A nanobody on the helix and strand of a thioredoxin family protein

The surface this nanobody covered was mostly the exposed face of one helix, together with a neighbouring strand and a small piece of a second helix. It belonged to a bacterial protein of the thioredoxin family. Every structure and binding effect described here was computed, and only experiments could confirm them.

The target sequence: MQFIVYTKKGDAMTMAIVGQIRSLLSGKGLTAQVQLVDDPNLLAMNGIESTPTVVLDGMPICQGYIPSRTELERAVDRQIKALASRDHDKEESSSLYGQNRRR

The starting nanobody: QVQLVESGGGLVQAGGSLRLSCAASGSTSNIEFMGWYRQAPGKQRELVAVIASSGSPNYADSVEGRSTISSDNAKNTVYLQLSSLKPEDTAVYYCNADVDPGGYSGRLDAYWGQGTQVTVSS

Backbone model:
Amino acid sequence: MQFIVYTKKGDAMTMAIVGQIRSLLSGKGLTAQVQLVDDPNLLAMNGIESTPTVVLDGMPICQGYIPSRTELERAVDRQIKALASRDHDKEESSSLYGQNRRR
Amino acid sequence: QVQLVESGGGLVQAGGSLRLSCAASGSTSNIEFMGWYRQAPGKQRELVAVIASSGSPNYADSVEGRSTISSDNAKNTVYLQLSSLKPEDTAVYYCNADVDPGGYSGRLDAYWGQGTQVTVSS
């Protein structure tokens, strides 16, 4: 799981966004990579038209505003469920008495 | 690699004050910002305050006006001064550092201390 925070260099609200992400991850017992991008060329290359923009695993959580804790939590919860469904599908195909089981 | 050592926790009466310290050691030149978090029993860990290497602070609403975060970059140490303490400020307080190992915009590696207990009696 990876967060990318697109921001302008020196934007004081960047620390608050990263702090909220850290608080949320710790409260859920999760780890994730956090990447900070403030290079105008990288913003342009990634099609970032407004800042701050927060992206979780390629999916934008917010564009051009600071996300609420609720928005971050909903996005993380959706991503956890998506990852768990992927793992469950793998387990059904390969587990339980070592035989092919119904999916 | 960054190591963080918290100190200054303890038992304090309501209305009192406490100063927490966090000393960073190791590869400290790439620290982007440091912060304080707390976790009360049965609650999620929450941000308290964060400070950039430039000295610019940011505070959670729950402690704004009752806390001051400051840094001594020569000592790689960050301080959290808490005042007008309430029993609801009782928690384990954790220091955090976010480090950019490349020295330019990129991955932030998180480091945590072991925590220091603050207990506010009524």

Residues are numbered sequentially along each chain, without an antibody numbering scheme. In the starting model, the binder's F33 in CDR1 and V50 and A52 in CDR2 gathered around the target's M15. Framework residues Y37, R45 and L47 lay further along that helix, between the target's G19 and S26, while the binder's Q44 reached R69 on the second helix. CDR3 met both the main helix and the strand. A script chose the changes, and each trial was built on and compared with the best design so far, called the baseline.

Trial 1 made two changes in CDR3, D98->I and S105->K, and the binder's predicted hold on the target loosened. D98 had formed a salt bridge with the target's R22, while S105 had only grazed the target's L36 and V37. The variant could not be placed reliably, so its contacts were unknown. Isoleucine cannot pair with arginine's charge, which made the missing salt bridge a plausible cause, though the lysine could have contributed. Neither change was kept.

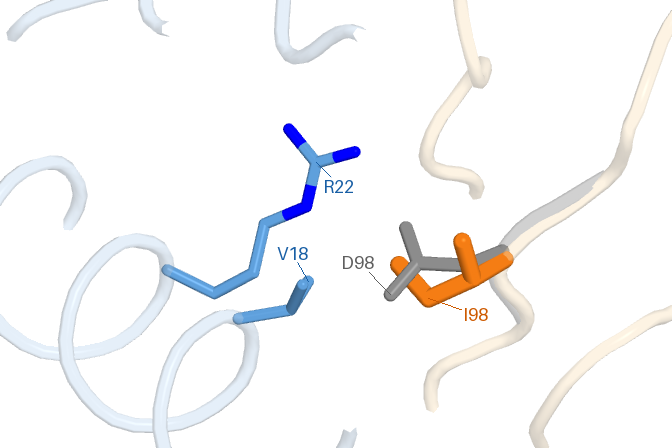
D98->I near the target's V18 and R22, with the variant laid onto the earlier pose, the old side chain gray, the new one orange and target residues blue. Here and below, any dashes link polar atoms that lie close in one sampled model; the text counts only contacts that most of the models share.

Trial 2 tried A110->I in CDR3, and the computed consequence for complex formation was a loss. The small alanine had rested against the target's R22, and with isoleucine the model found no dependable way to seat the binder. There may have been too little room beside the arginine for a branched side chain. A110 stayed.

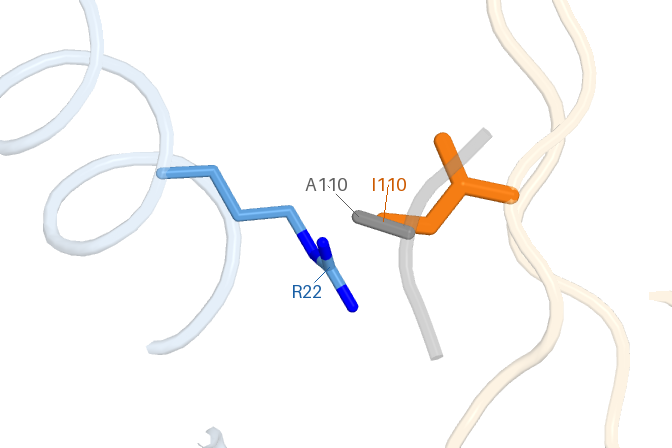
A110->I beside the target's R22.

Trial 3 set F33->W in CDR1 and N96->S against the baseline, and the advantage in predicted binding went to the variant. F33 had touched the target's M15, and the larger tryptophan ring kept that contact while reaching V18 too. Methionine and valine offer nonpolar surface that a broad aromatic ring can cover well. Position 96, at the base of CDR3, made no lasting target contact in either form. The tryptophan was the more visible explanation, but the two were not tested apart, and both entered the baseline.

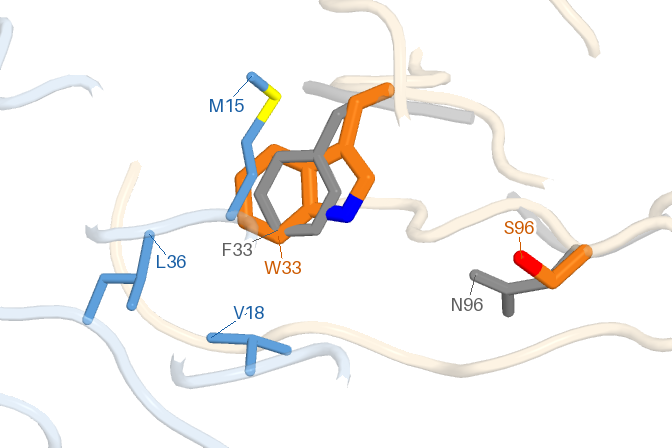
F33->W and N96->S, with the target's M15, V18 and L36.

Trial 4 combined W33->I with V50->Y in CDR2, a pair predicted to make the binder far less potent at binding the target. W33 had covered the target's M15 and V18, and V50 had also leaned on M15. No trustworthy pose emerged for the variant. Shrinking one side chain while enlarging the other may have spoiled the fit around the methionine, and both changes were dropped.

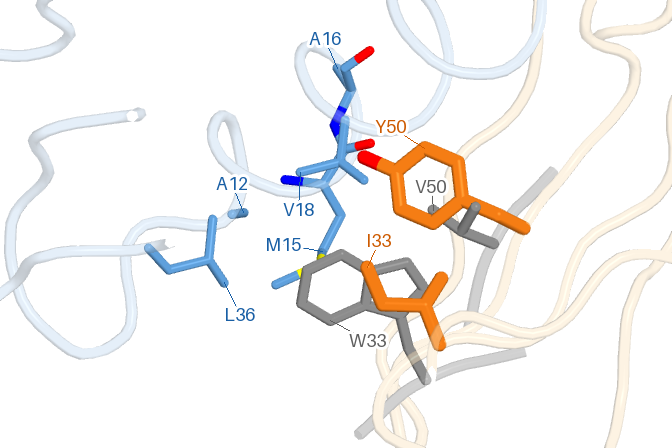
W33->I and V50->Y among the target's A12, M15, A16, V18 and L36.

Trial 5 brought S56->F in CDR2 and G106->L in CDR3, which in this model appeared to leave the binder much worse at binding. S56 had been at the very edge of the target's M15, whereas G106 had made a backbone-to-backbone hydrogen bond with the target's L36. The variant's placement was too uncertain to read. Either bulky newcomer could have disturbed the fit, so the result did not show that position 106 required glycine. The baseline stood.

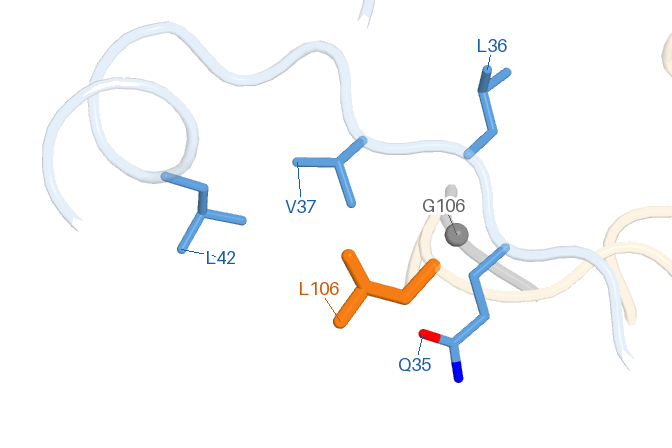
G106->L near the target's Q35, L36, V37 and L42.

Trial 6 paired N58->L in CDR2 with L108->P in CDR3, and the predicted outcome against the baseline was a large loss. N58 had only brushed the start of the target's helix. L108 had done much more: its side chain lay against the target's V18 and L36, and its backbone hydrogen-bonded to R22 and to the backbone of V34. The variant had no convincing pose. Proline lacks a backbone NH and constrains the chain, so it was the likelier culprit where a loop met a strand, although it was not tested alone. Both changes were discarded.

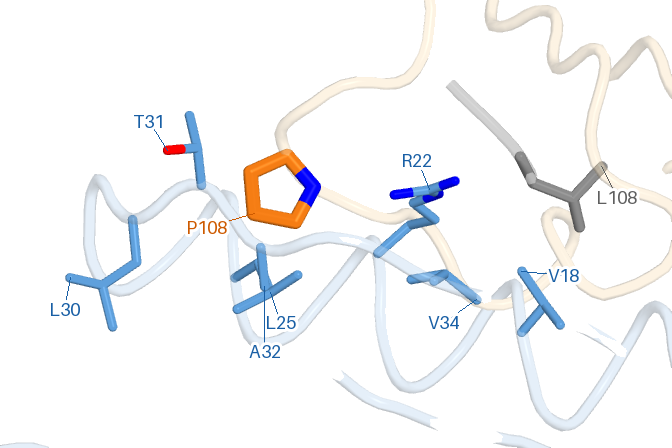
L108->P laid onto the earlier pose, with target residues including V18, R22 and V34.

Trial 7 introduced N58->W and S105->T, and the modelled grip on the target tightened. Where N58 had skimmed the target's A12, M13, M15 and A16, tryptophan settled against A16, whose small side chain leaves space for a flat ring. S105 had no steady contact in the baseline, but T105 made a backbone hydrogen bond to the target's Q35. Elsewhere, the binder's L108 gained contact with V34, and its R45 lost a hydrogen bond to S26. Either change could have driven the improvement, and both were carried forward.

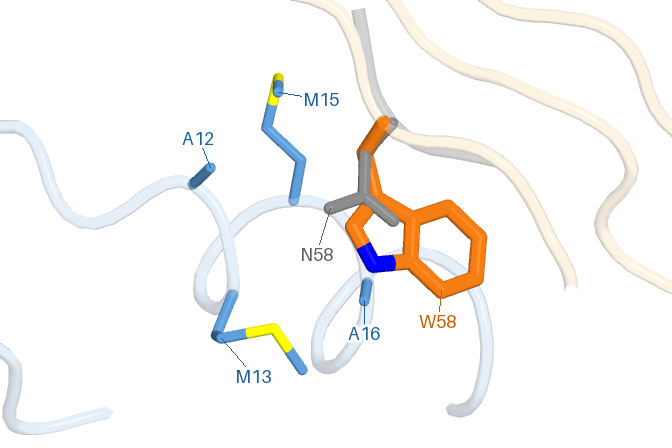
N58->W beside the target's A12, M13, M15 and A16.

Trial 8 tested V50->M and G106->H, with no real difference predicted for complex formation. M50 kept valine's contact with the target's M15 and extended to G19. H106 preserved the backbone bond to the target's L36 and added contact with that residue, so a side chain could fit there. Among other shifts, the binder's W33 picked up T14 and its L47 picked up Q20, but L47 lost a backbone hydrogen bond to S23 and L108 slipped off V34. The gains and losses may have cancelled, and the baseline was retained.

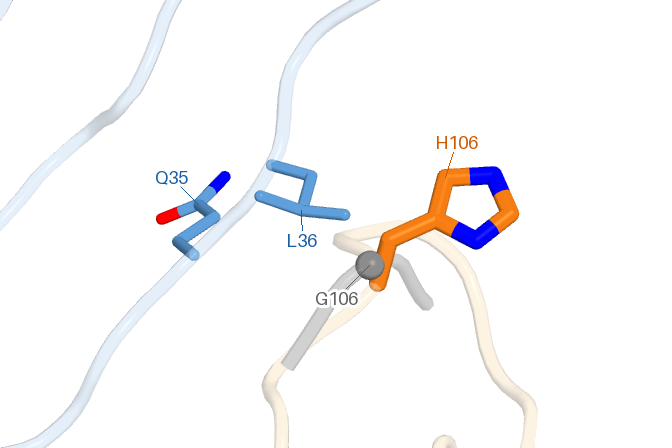
G106->H next to the target's Q35 and L36.

Trial 9 put D98->E alone against the baseline, and the computed comparison of binding favored the variant. Glutamate kept the salt bridge to the target's R22 and, being a carbon longer, also touched V18. The binder's R45 regained its hydrogen bond to S26. The extra reach seemed to let one side chain serve both a charged and a nonpolar neighbour, whereas the isoleucine tried earlier had offered no charge. E98 joined the baseline.

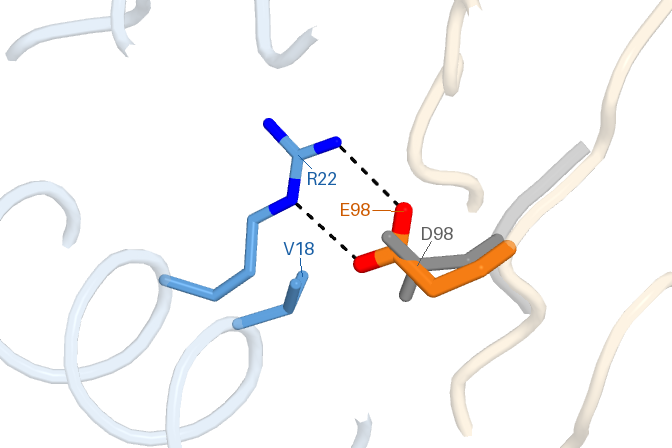
D98->E with the target's V18 and R22.

Trial 10 made T28->I in CDR1 and D100->Y in CDR3, which were expected to render the binder less potent at binding. Neither position held a steady target contact before or after. Even so, the binder's R45 lost its hydrogen bond to S26, E98 lost its contact with V18, and T105 lost its bond to Q35. An indirect effect on loop shape was possible, but the contacts did not reveal the cause. Neither change was adopted.

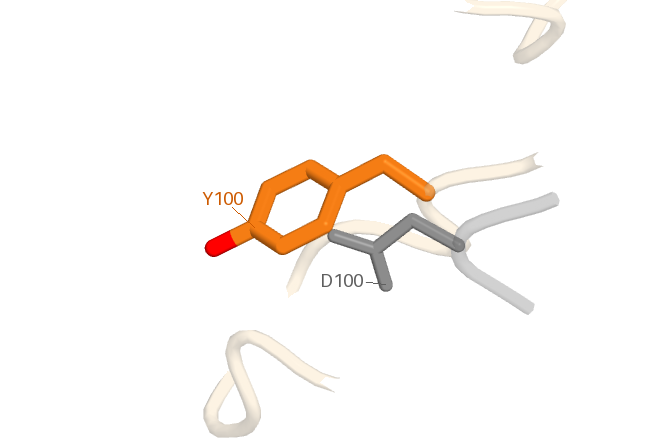
D100->Y, with no target residue close enough to be drawn.

Trial 11 joined P57->T in CDR2 to A110->E, and the model suggested a binder far worse at binding the target. P57 had made no lasting contact, and threonine only grazed the target's A12 and M15. E110 stayed against R22 and added a salt bridge to it, which looked attractive in isolation. However, the binder's A52 came away from M15, L108 from V34, and L47 from its backbone bond to S23. The pair was rejected.

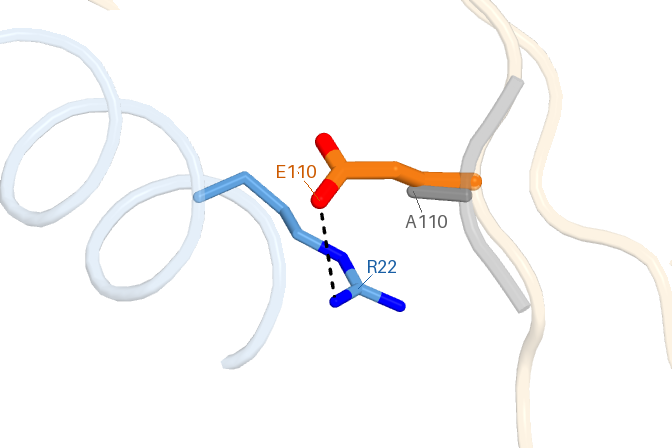
A110->E at the target's R22, in the variant that also carried P57->T.

Trial 12 combined T28->I with A110->E, and the computed binding outcome was a heavy loss relative to the baseline. Position 28 remained out of steady contact, and E110 again added a salt bridge with the target's R22. This time the framework gave ground: the binder's Q44 no longer nestled against R69, and the hydrogen bonds from R45 to S26 and L47 to S23 disappeared. Suspicion fell on the glutamate shared with the previous trial. The baseline did not change.

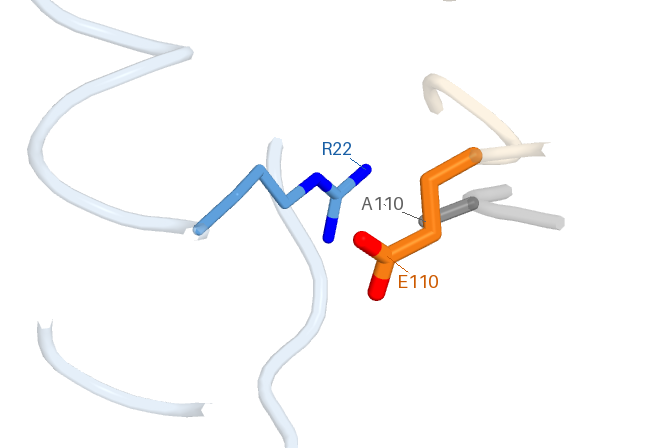
A110->E at the target's R22, in the variant that also carried T28->I.

Trial 13 made L108->G and A110->F, and the predicted hold on the target loosened sharply. L108 had spanned the target's V18, V34 and L36, tying helix to strand, while A110 had sat against R22. The model could not settle on a pose for the variant. Glycine removed a well-used nonpolar side chain and phenylalanine put bulk in a seemingly tight spot, so either could have been responsible. Neither was kept.

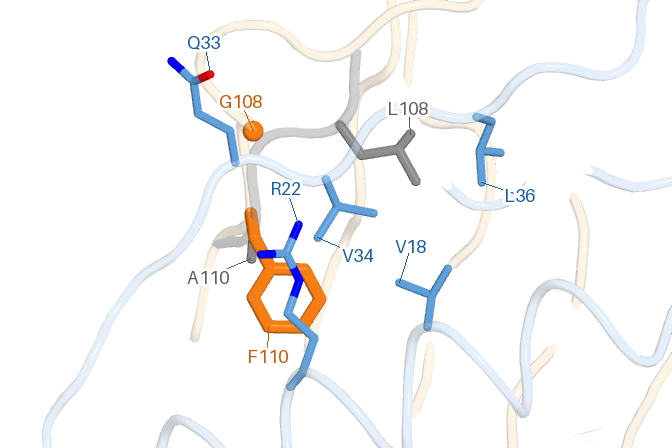
L108->G and A110->F laid onto the earlier pose, with the target's V18, R22, Q33, V34 and L36.

Trial 14 took A110->E by itself, and its predicted consequence for the complex was a large loss. The salt bridge to the target's R22 formed once more, but the binder's Y37 lost contact with that arginine, Q44 stopped resting against R69, and R45 lost its bond to S26. The glutamate was therefore enough to do the damage. R22 already had a partner in the binder's E98, and since isoleucine had also fared badly at 110, crowding seemed the simplest explanation. Alanine remained.

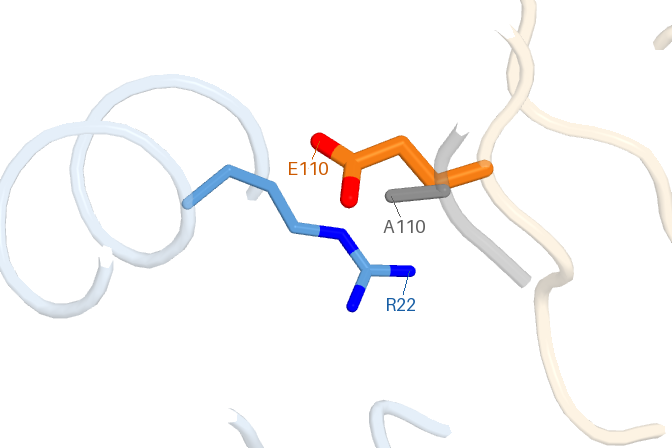
A110->E as a single change, beside the target's R22.

Trial 15 compared W33->F and A52->I with the baseline, and predicted binding favored the baseline. By now W33 reached the target's L36 as well as M15 and V18, and phenylalanine fell short of L36. I52 left M15 for G10 and A12. The binder's V50 moved from M15 to A16, W58 gained A12 and M13, and the hydrogen bonds from R45 and L47 were lost. The new contacts apparently did not repay the thinner cover over M15, and both changes were set aside.

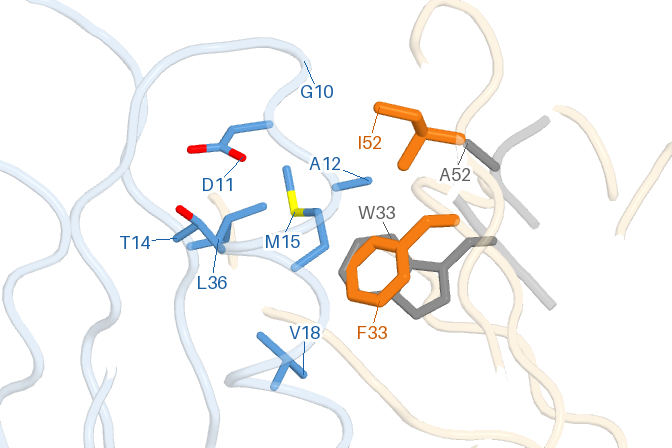
W33->F and A52->I, with target residues including G10, A12, M15, V18 and L36.

Trial 16 tried W33->L with S56->V, changes predicted to make the binder much less potent at binding. Leucine held only the target's M15, giving up V18 and L36, while V56 traded serine's glancing contact with M15 for one with A12. Despite some gains elsewhere, the binder's Q44, R45 and L47 all lost interactions. Every variant that shrank W33 had fared worse, which suggested that the large ring mattered, though each had carried a second change. The baseline was kept.

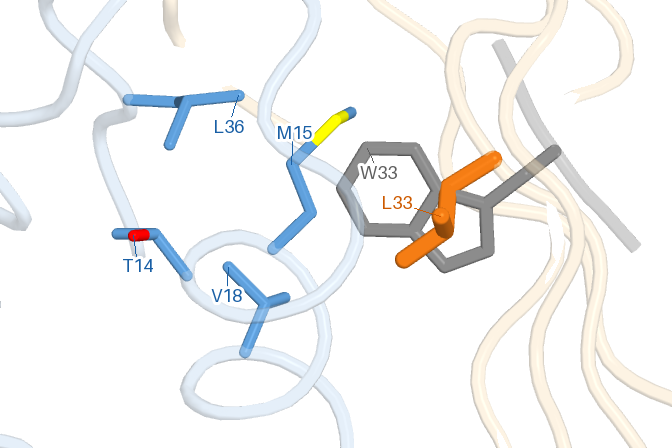
W33->L near the target's T14, M15, V18 and L36.

Trial 17 tested D100->Y alone, and in the model the binder appeared worse at binding. The aspartate had no steady target contact, and tyrosine came only just within reach of the target's L36. As in trial 10, the binder's T105 lost its backbone bond to Q35, hinting that position 100 influenced how CDR3 met the strand. D100 stayed.

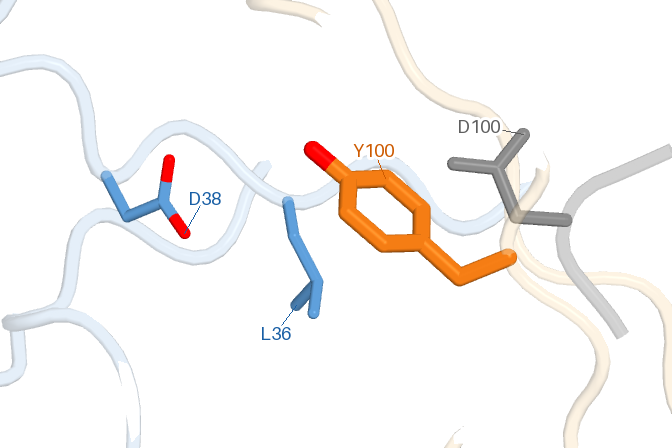
D100->Y near the target's L36 and D38.

The best design overall was the one from trial 9, carrying F33->W, N58->W, N96->S, D98->E and S105->T. Its predicted binding was far better than that of the start, and its interface was modelled with confidence.

The final sequence: QVQLVESGGGLVQAGGSLRLSCAASGSTSNIEWMGWYRQAPGKQRELVAVIASSGSPWYADSVEGRSTISSDNAKNTVYLQLSSLKPEDTAVYYCSAEVDPGGYTGRLDAYWGQGTQVTVSS

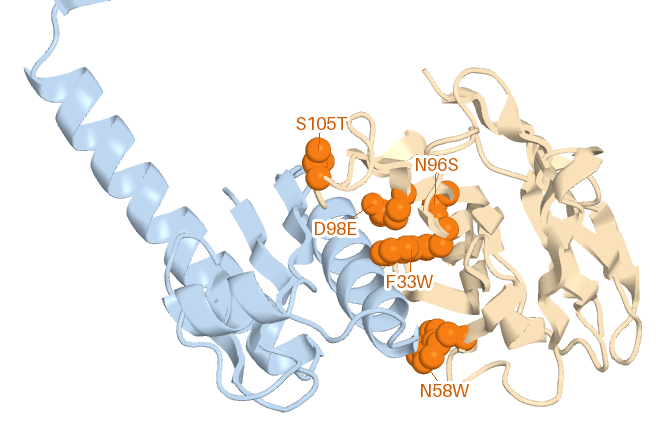
The final complex, with the target pale blue, the binder pale orange and the side chains that differ from the start as orange spheres.

For this target, the predictions favored broad nonpolar cover near the start of the helix. That meant tryptophan at binder position 33 over the target's M15, V18 and L36, modest side chains at 50 and 52 beside M15, and tryptophan at 58 against A16, though neither tryptophan was tested alone. The target's R22 was best served by glutamate at binder position 98 and a small alanine at 110. Along the strand, the favored designs kept leucine at 108 and the backbone hydrogen bonds from 105, 106 and 108, while the framework's Y37, Q44, R45, L47 and W112 supported the rest of the interface.

The predictions argued against a larger residue at 110, even one that made a salt bridge, and against tyrosine at 100. With less certainty, because those changes came in pairs, they also argued against shrinking W33, removing the charge at 98, or putting proline or glycine at 108. A new contact was a poor bargain in these models when established ones were lost along with it.